Point mutations in an antibody Fv modelled against a dynein light chain

The target is dynein light chain from Onchocercidae.

Target sequence: MMNYSIEMDKAKALFAQKLVQKEIDMKNYNLQQIAKLLKETFDKTYGIGWQCIIGNSFGCYITHLPNSFLYFSVQYFSVILFQTNLTTAIV

Starting antibody Fv, numbered sequentially along each chain: VH: QVQLVQSGAEVKKPGASVKVSCKAFGYDVDYDVMHWVRQAPGQGLEWVGWIAFMIGKARYAQKFQGRVTMTRDTSISTAYMELSRLRSDDTAVYYCARERIRTFSGLDSWGQGTMVTVSS VL: DIQMTQSPSSVSASVGDRVTIACQASQYINNKLNWYQQRPGKAPQLLIYKASNLYSGVPSRFSGSGSGTDFTLTINSLQPEDFATYYCQQDYGTIYTFGGGTKLEIK

Computed backbone of the complex, before any changes:
């Protein structure tokens, strides 16, 4: 597990990493399912507006709320998790 | 089979505290959010709060903020709800109910309920 | 907090009837609405989640519909075991709330 950028408190970052690691330990490599899990869990735990991107290689250009951005890699893919100011996202 | 087993009935005096336990059987609880829901005699269901097993984070209904504490012990798959400064209107059956974070498909398993009676 | 208003509070019906129960949220909740059945003296049981998905083992005579703020539970061809109290519940965001309940009684 390698962290490239952390702009969130350590407890949140560790929670996201534990969720991903547990899915990998269960042999789940469905990236959409893992991204959905992260987004929905963080919406429930910390309030709505969370977004998640998972892939091997990607560019992204996003805006996020303060203290609400995490970028890390695990095994074969990278994870970006962040919160927006959006209150009307359809899920 | 998923089964939630709660601690036994309690009789308490006003001003006391009560701690109800809920033990899960037959599966890994890491993905559980355990909810507590109460029902006063002849009344409807009232949500008290939840605790996430994986990290121990809890959220409470505003009505109970400051009087309720939810904890868990993952090594024995058990969640706890403690309610302090009890009043007679806290008399109710207290249920634990499971939500799975992998699906978020409602409260799909319920404990048998714990009767808490608060009387002077 | 999101208030959930159920109607009617009680309904009398006969075996074989079709019954509808309404639930209204005080604000937009997408499809984040669940339905529960509670028989006297028993814990509640999940019937429907995400407004319209039938939970495993629930008879197909139960159905749910709606999105946004207005939701409906429908029971087709009532059976004797369906006489119970029904609750809606929202799970939008971090705070959950139940409706006041609808008691379904045999006529």

All structures and outcomes described here are computed predictions, and none comes from an experiment.

The first design combines heavy-chain D30Y with light-chain N30F. Heavy-chain D30 lies against target K22 and forms a salt bridge with it, while light-chain N30 has no consistent contact. The resulting complex is predicted to be looser than the starting one, and neither mutation is kept. The tyrosine still touches K22 but cannot pair with its charge. Heavy-chain D28 also loses its bridge to K22, and heavy-chain M54 leaves target K18. Lost charge pairing may contribute.

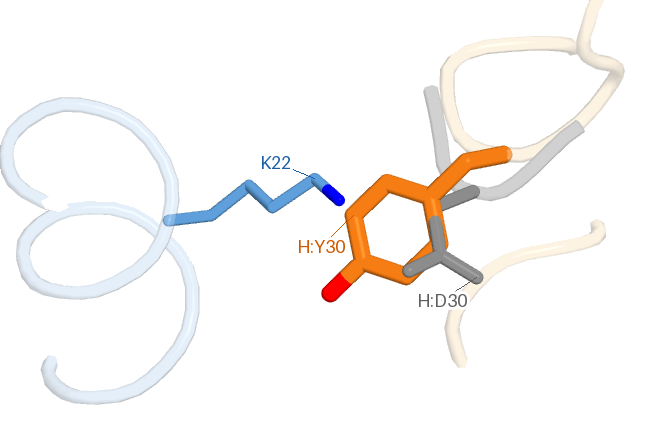
Heavy-chain D30Y beside target K22, with the old side chain in gray, the new one in orange and the target residue in blue. Only one of the repeated predictions is pictured each time, with dashes for its possible hydrogen bonds; some don't hold up in repeat predictions, and the text doesn't count them.

The next design carries light-chain K32T/T94D. K32 makes no lasting contact, and T94 rests against target K44. Introducing the pair greatly decreases predicted affinity, so the starting design stands. No reliable binding arrangement emerges, leaving no new contacts to interpret. One possibility is that an aspartate is poorly tolerated near target D43.

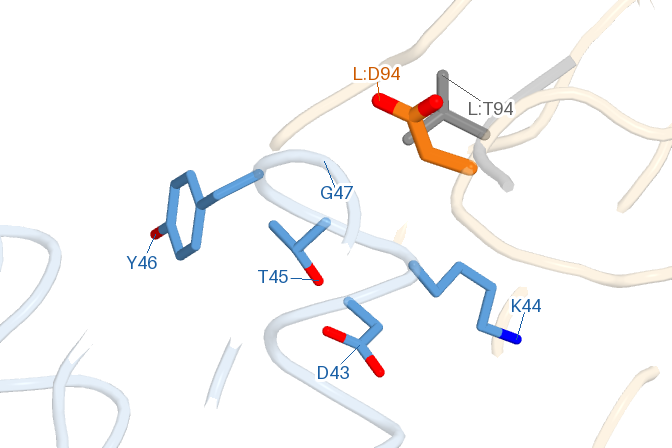
Light-chain T94D with target residues D43 to G47.

Heavy-chain I55P/R102L replaces an isoleucine that touches target F15 and an arginine that forms a salt bridge with target E23. These mutations are expected to weaken the complex greatly and are dropped. The antibody cannot be placed on the target with confidence. Leucine cannot supply the salt bridge and proline may distort CDR-H2, so either could be responsible.

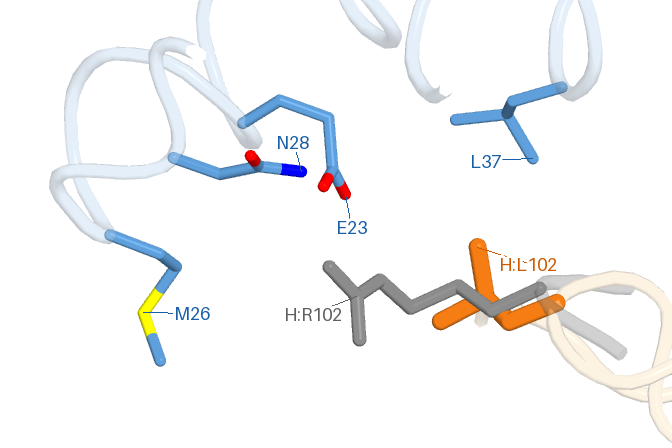
Heavy-chain R102L with target E23, M26, N28 and L37.

Heavy-chain A52Y/I55V alters CDR-H2, where A52 has no regular partner and I55 contacts target F15. The modelled complex is tighter than the starting one, making this the best design so far. Y52 lies against target F15, T41 and T45 and hydrogen-bonds to T45. V55 retains F15, and heavy-chain M54 now reaches target K22. The tyrosine probably fills space that alanine leaves empty, its ring and hydroxyl suiting a partly polar surface, although the valine may also contribute.

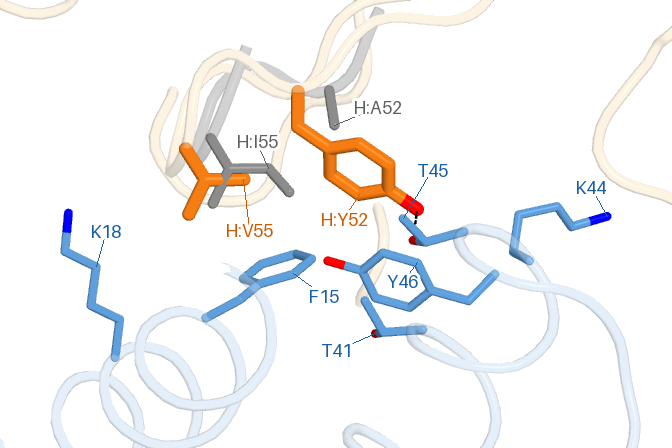
Heavy-chain A52Y/I55V with nearby target residues, including F15, T41 and T45.

On this background, heavy-chain Y52D is paired with light-chain D91P. Y52 makes the contacts just described, and D91 has a backbone hydrogen bond with target K44. The mutations decrease predicted affinity and are not retained. Heavy-chain D52 only grazes target F15 and the proline has no stable contact, although heavy-chain Y31 gains target L19. Losing the aromatic packing, the hydrogen bonds or both plausibly accounts for the decline.

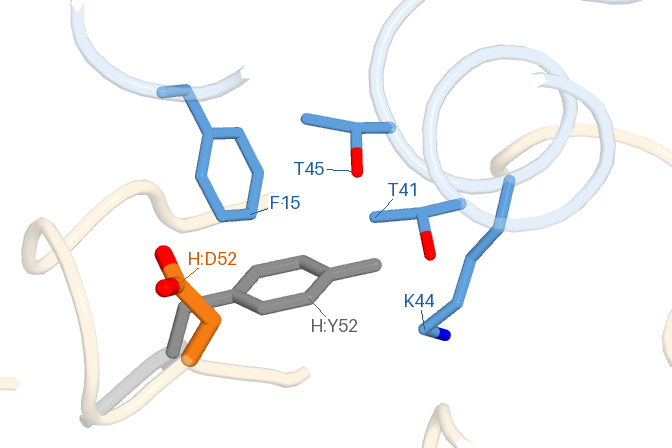
Heavy-chain Y52D with target F15, T41, K44 and T45.

Heavy-chain R59Q/I101L changes an arginine that hydrogen-bonds to the backbone of target T45 and an isoleucine that touches target L37. The pair is expected to leave the strength of the complex about the same, and the best design so far is unchanged. Q59 makes no persistent contact, and L101 meets target T41. Elsewhere in CDR-H3, E99, R102 and F104 gain packing against target K44, E23 and L37, respectively. Either the hydrogen bond matters little or this packing offsets its loss.

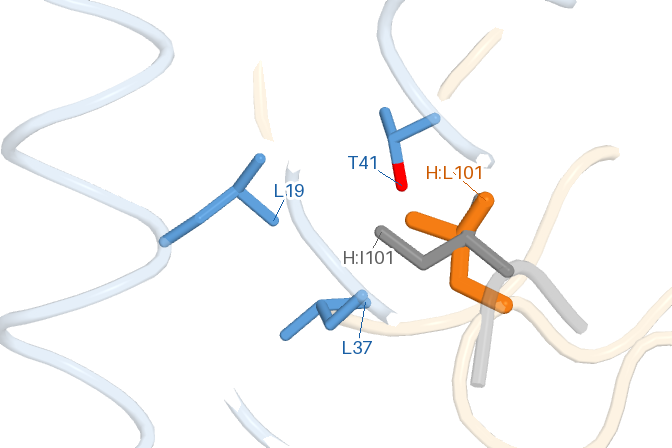
Heavy-chain I101L with target L19, L37 and T41.

Heavy-chain D30E/M54V lengthens an acid paired with target K22 and shortens a methionine that spans target F15, K18, L19 and K22. The complex is predicted to be much looser than with the best design so far, and the pair is discarded. E30 preserves the packing and salt bridge, whereas V54 reaches only L19. This suggests that a short, branched side chain cannot cover the helix as methionine does, though a cost from D30E is not excluded.

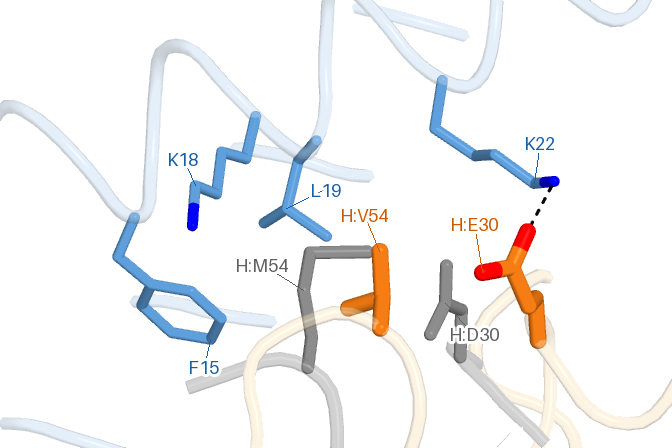
Heavy-chain D30E/M54V with target F15, K18, L19 and K22.

In light-chain N30I/T94L, the original asparagine has no steady partner and the threonine contacts target K44. Introducing these mutations increases predicted affinity, and both are carried forward with heavy-chain A52Y/I55V. Light-chain I30 likewise has no steady partner, while L94 settles against target Y46. Light-chain D91 gains a salt bridge to K44, and light-chain Y96 stops packing against that lysine. Nonpolar contact with the Y46 ring and the added charge pair may both help.

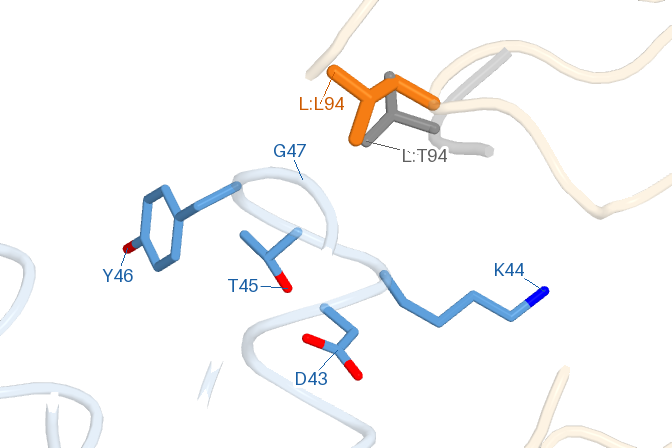
Light-chain T94L with target residues D43 to G47, including Y46.

Heavy-chain Y31Q is then combined with light-chain D91Y. Y31 touches target K22 and hydrogen-bonds to target E23, while D91 holds target K44 through a backbone hydrogen bond and a salt bridge. The combination is expected to weaken the complex substantially and is set aside. The prediction gives no dependable placement. Removing an aromatic ring at one target lysine and a negative charge at another may undermine both parts of the site.

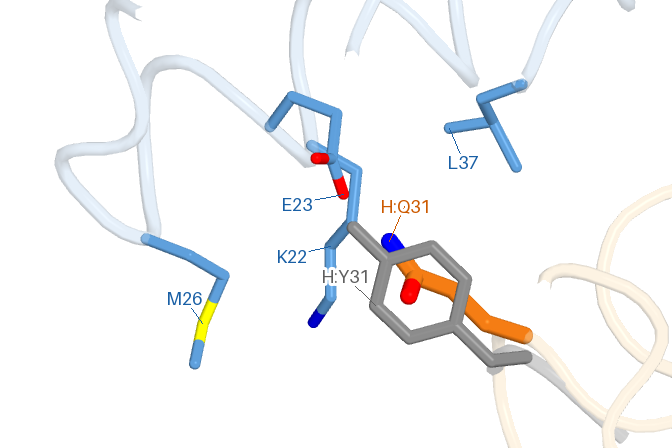
Heavy-chain Y31Q, superimposed on the earlier design's pose, with target K22, E23, M26 and L37.

Heavy-chain V55I with light-chain L94T restores two starting residues, replacing a valine on target F15 and a leucine on target Y46. The modelled complex is looser than with the best design so far, so valine and leucine stay. The isoleucine still meets F15 and the threonine touches target K44, T45 and Y46, but heavy-chain M54 loses target K22. Valine may let the neighbouring methionine sit better, or leucine may suit Y46 better than a polar threonine does. The two effects are not separated.

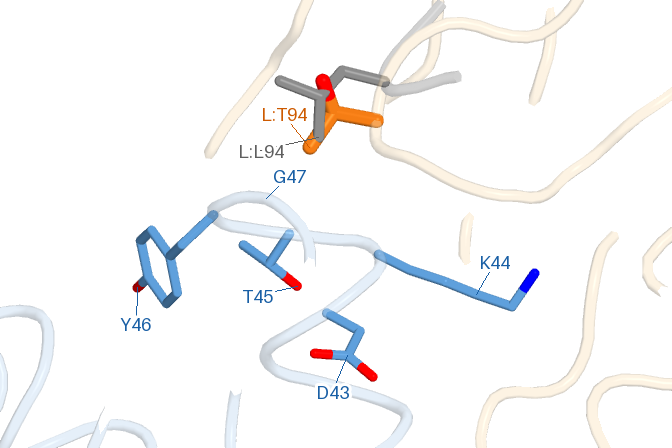
Light-chain L94T with target residues D43 to G47.

Another design joins heavy-chain M54G to light-chain Y92T. M54 covers target F15, K18, L19 and K22, whereas Y92 has no consistent contact. The mutations sharply decrease predicted affinity and are rejected. The glycine loses the methionine's contacts, and the antibody shifts, with light-chain T92 meeting target I90. Heavy-chain Y31 gains target L37, and heavy-chain V33 and W50 gain target K44. However, heavy-chain D30 no longer packs against K22, and heavy-chain Y52 loses F15 and its hydrogen bond to target T45. The methionine probably helps fix the antibody's orientation.

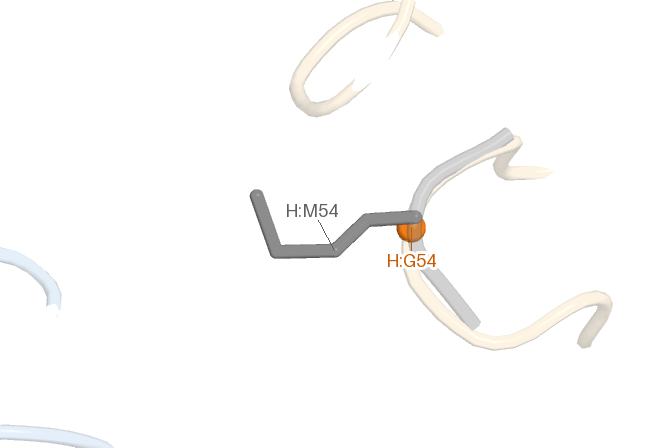
Heavy-chain M54G, with the earlier binder superimposed on the new pose and no target residue near enough to be drawn.

Heavy-chain D28T/D30E changes both aspartates that form salt bridges with target K22. The pair is expected to weaken the complex greatly and is not kept. T28 loses its bridge, E30 keeps its packing and bridge, and heavy-chain M54 slips away from K22. The lysine may need two acidic partners, or the longer glutamate may disturb the fit around it.

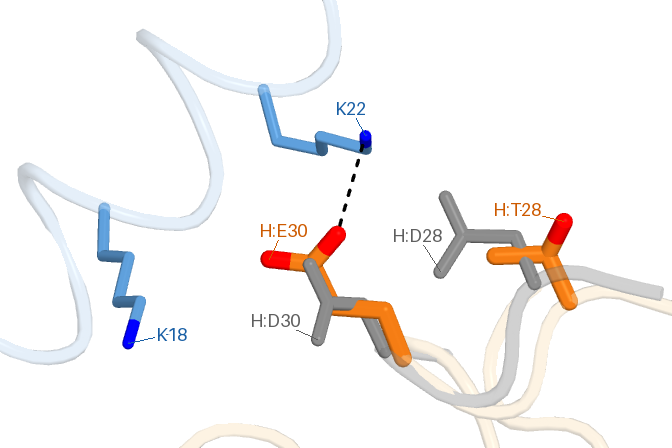
Heavy-chain D28T/D30E with target K18 and K22.

Heavy-chain W50Q/F104L replaces two aromatic residues. W50 only brushes target K44 and T45, while F104 lies against target E40, T41 and K44. The complex is predicted to be tighter, and this becomes the best design so far. Q50 has no stable contact, and L104 keeps E40 and K44. Heavy-chain Y31 gains target L19 and M26, and heavy-chain E99 gains packing against K44. The mutated residues' own contacts do not explain the gain, but their smaller size may let other residues settle closer.

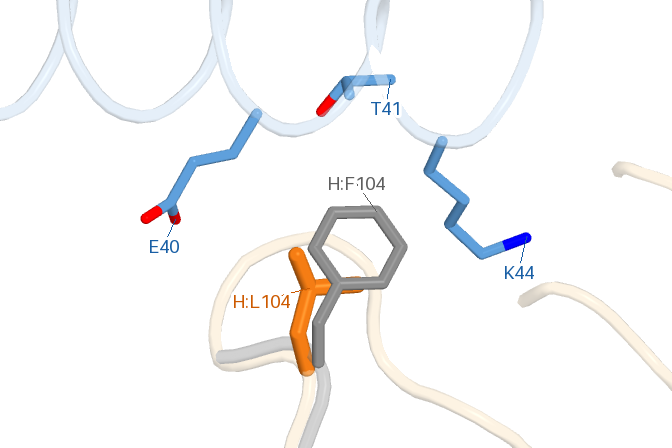
Heavy-chain F104L with target E40, T41 and K44.

Heavy-chain M54W/R59Y replaces the methionine lying across target F15, K18, L19 and K22 and the arginine hydrogen-bonded to the backbone of target T45. Introducing these mutations greatly decreases predicted affinity, and both are dropped. The antibody's position on the target becomes uncertain. Because R59Q is tolerated in an earlier design, crowding by the rigid tryptophan is plausible, although the tyrosine could also interfere.

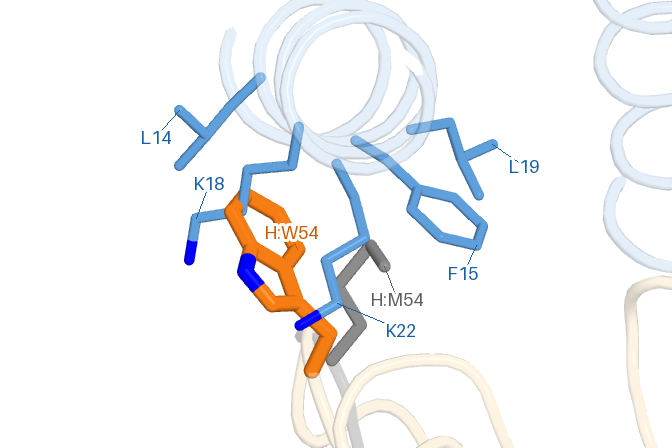
Heavy-chain M54W, superimposed on the earlier design's pose, with target L14, F15, K18, L19 and K22.

Heavy-chain V33Q/V55F changes two valines, the first without a regular partner and the second touching target F15. The pair is expected to weaken the complex markedly and is discarded. Q33 just reaches target K44, and F55 meets target A11 as well as F15. Light-chain L94 gains target T45, but heavy-chain Y31 and E99 lose their packing against target L19 and K44, respectively. Either larger side chain may hold the surfaces apart.

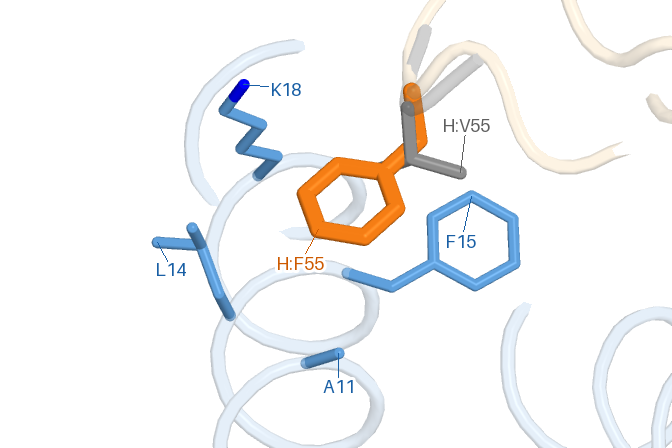
Heavy-chain V55F with target A11, L14, F15 and K18.

The best design overall carries heavy-chain W50Q/A52Y/I55V/F104L and light-chain N30I/T94L. It is predicted to bind far more tightly than the starting antibody, with a confidently modelled interface.

Final antibody Fv: VH: QVQLVQSGAEVKKPGASVKVSCKAFGYDVDYDVMHWVRQAPGQGLEWVGQIYFMVGKARYAQKFQGRVTMTRDTSISTAYMELSRLRSDDTAVYYCARERIRTLSGLDSWGQGTMVTVSS VL: DIQMTQSPSSVSASVGDRVTIACQASQYIINKLNWYQQRPGKAPQLLIYKASNLYSGVPSRFSGSGSGTDFTLTINSLQPEDFATYYCQQDYGLIYTFGGGTKLEIK

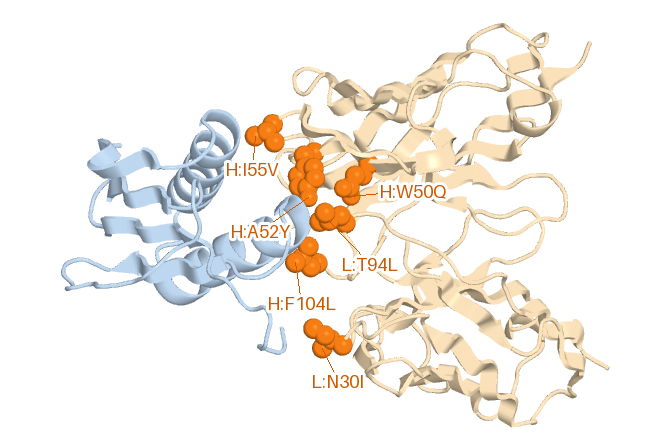
The whole final complex, with the target in pale blue, the antibody in pale orange and the side chains that differ from the start as orange spheres.

Against this target, the predictions favor closely fitted packing around target F15, supplied by a tyrosine at heavy-chain 52 that also hydrogen-bonds to target T45, a long, flexible methionine at heavy-chain 54 and a small nonpolar residue at heavy-chain 55. They also favor matched charges around this patch. Target K22 pairs with heavy-chain D28 and D30, and target E23 with heavy-chain R102, while heavy-chain Y31 hydrogen-bonds to E23 and covers target L19, K22 and M26. Target K44 takes a salt bridge from heavy-chain E99 and a hydrogen bond from light-chain Y96. Smaller side chains at heavy-chain 50 and 104 and leucine at light-chain 94 accompany predicted gains, although that leucine's contact with target Y46 does not persist in the final model.

The predictions disfavor removing those charge partners, shrinking or enlarging heavy-chain M54, replacing heavy-chain Y31, heavy-chain Y52 or light-chain D91, and placing proline or phenylalanine at heavy-chain 55 or aspartate at light-chain 94. Even the conservative heavy-chain D30E appears only in designs predicted to bind much more weakly. Because every design changes two residues at once, each single-position preference remains an inference.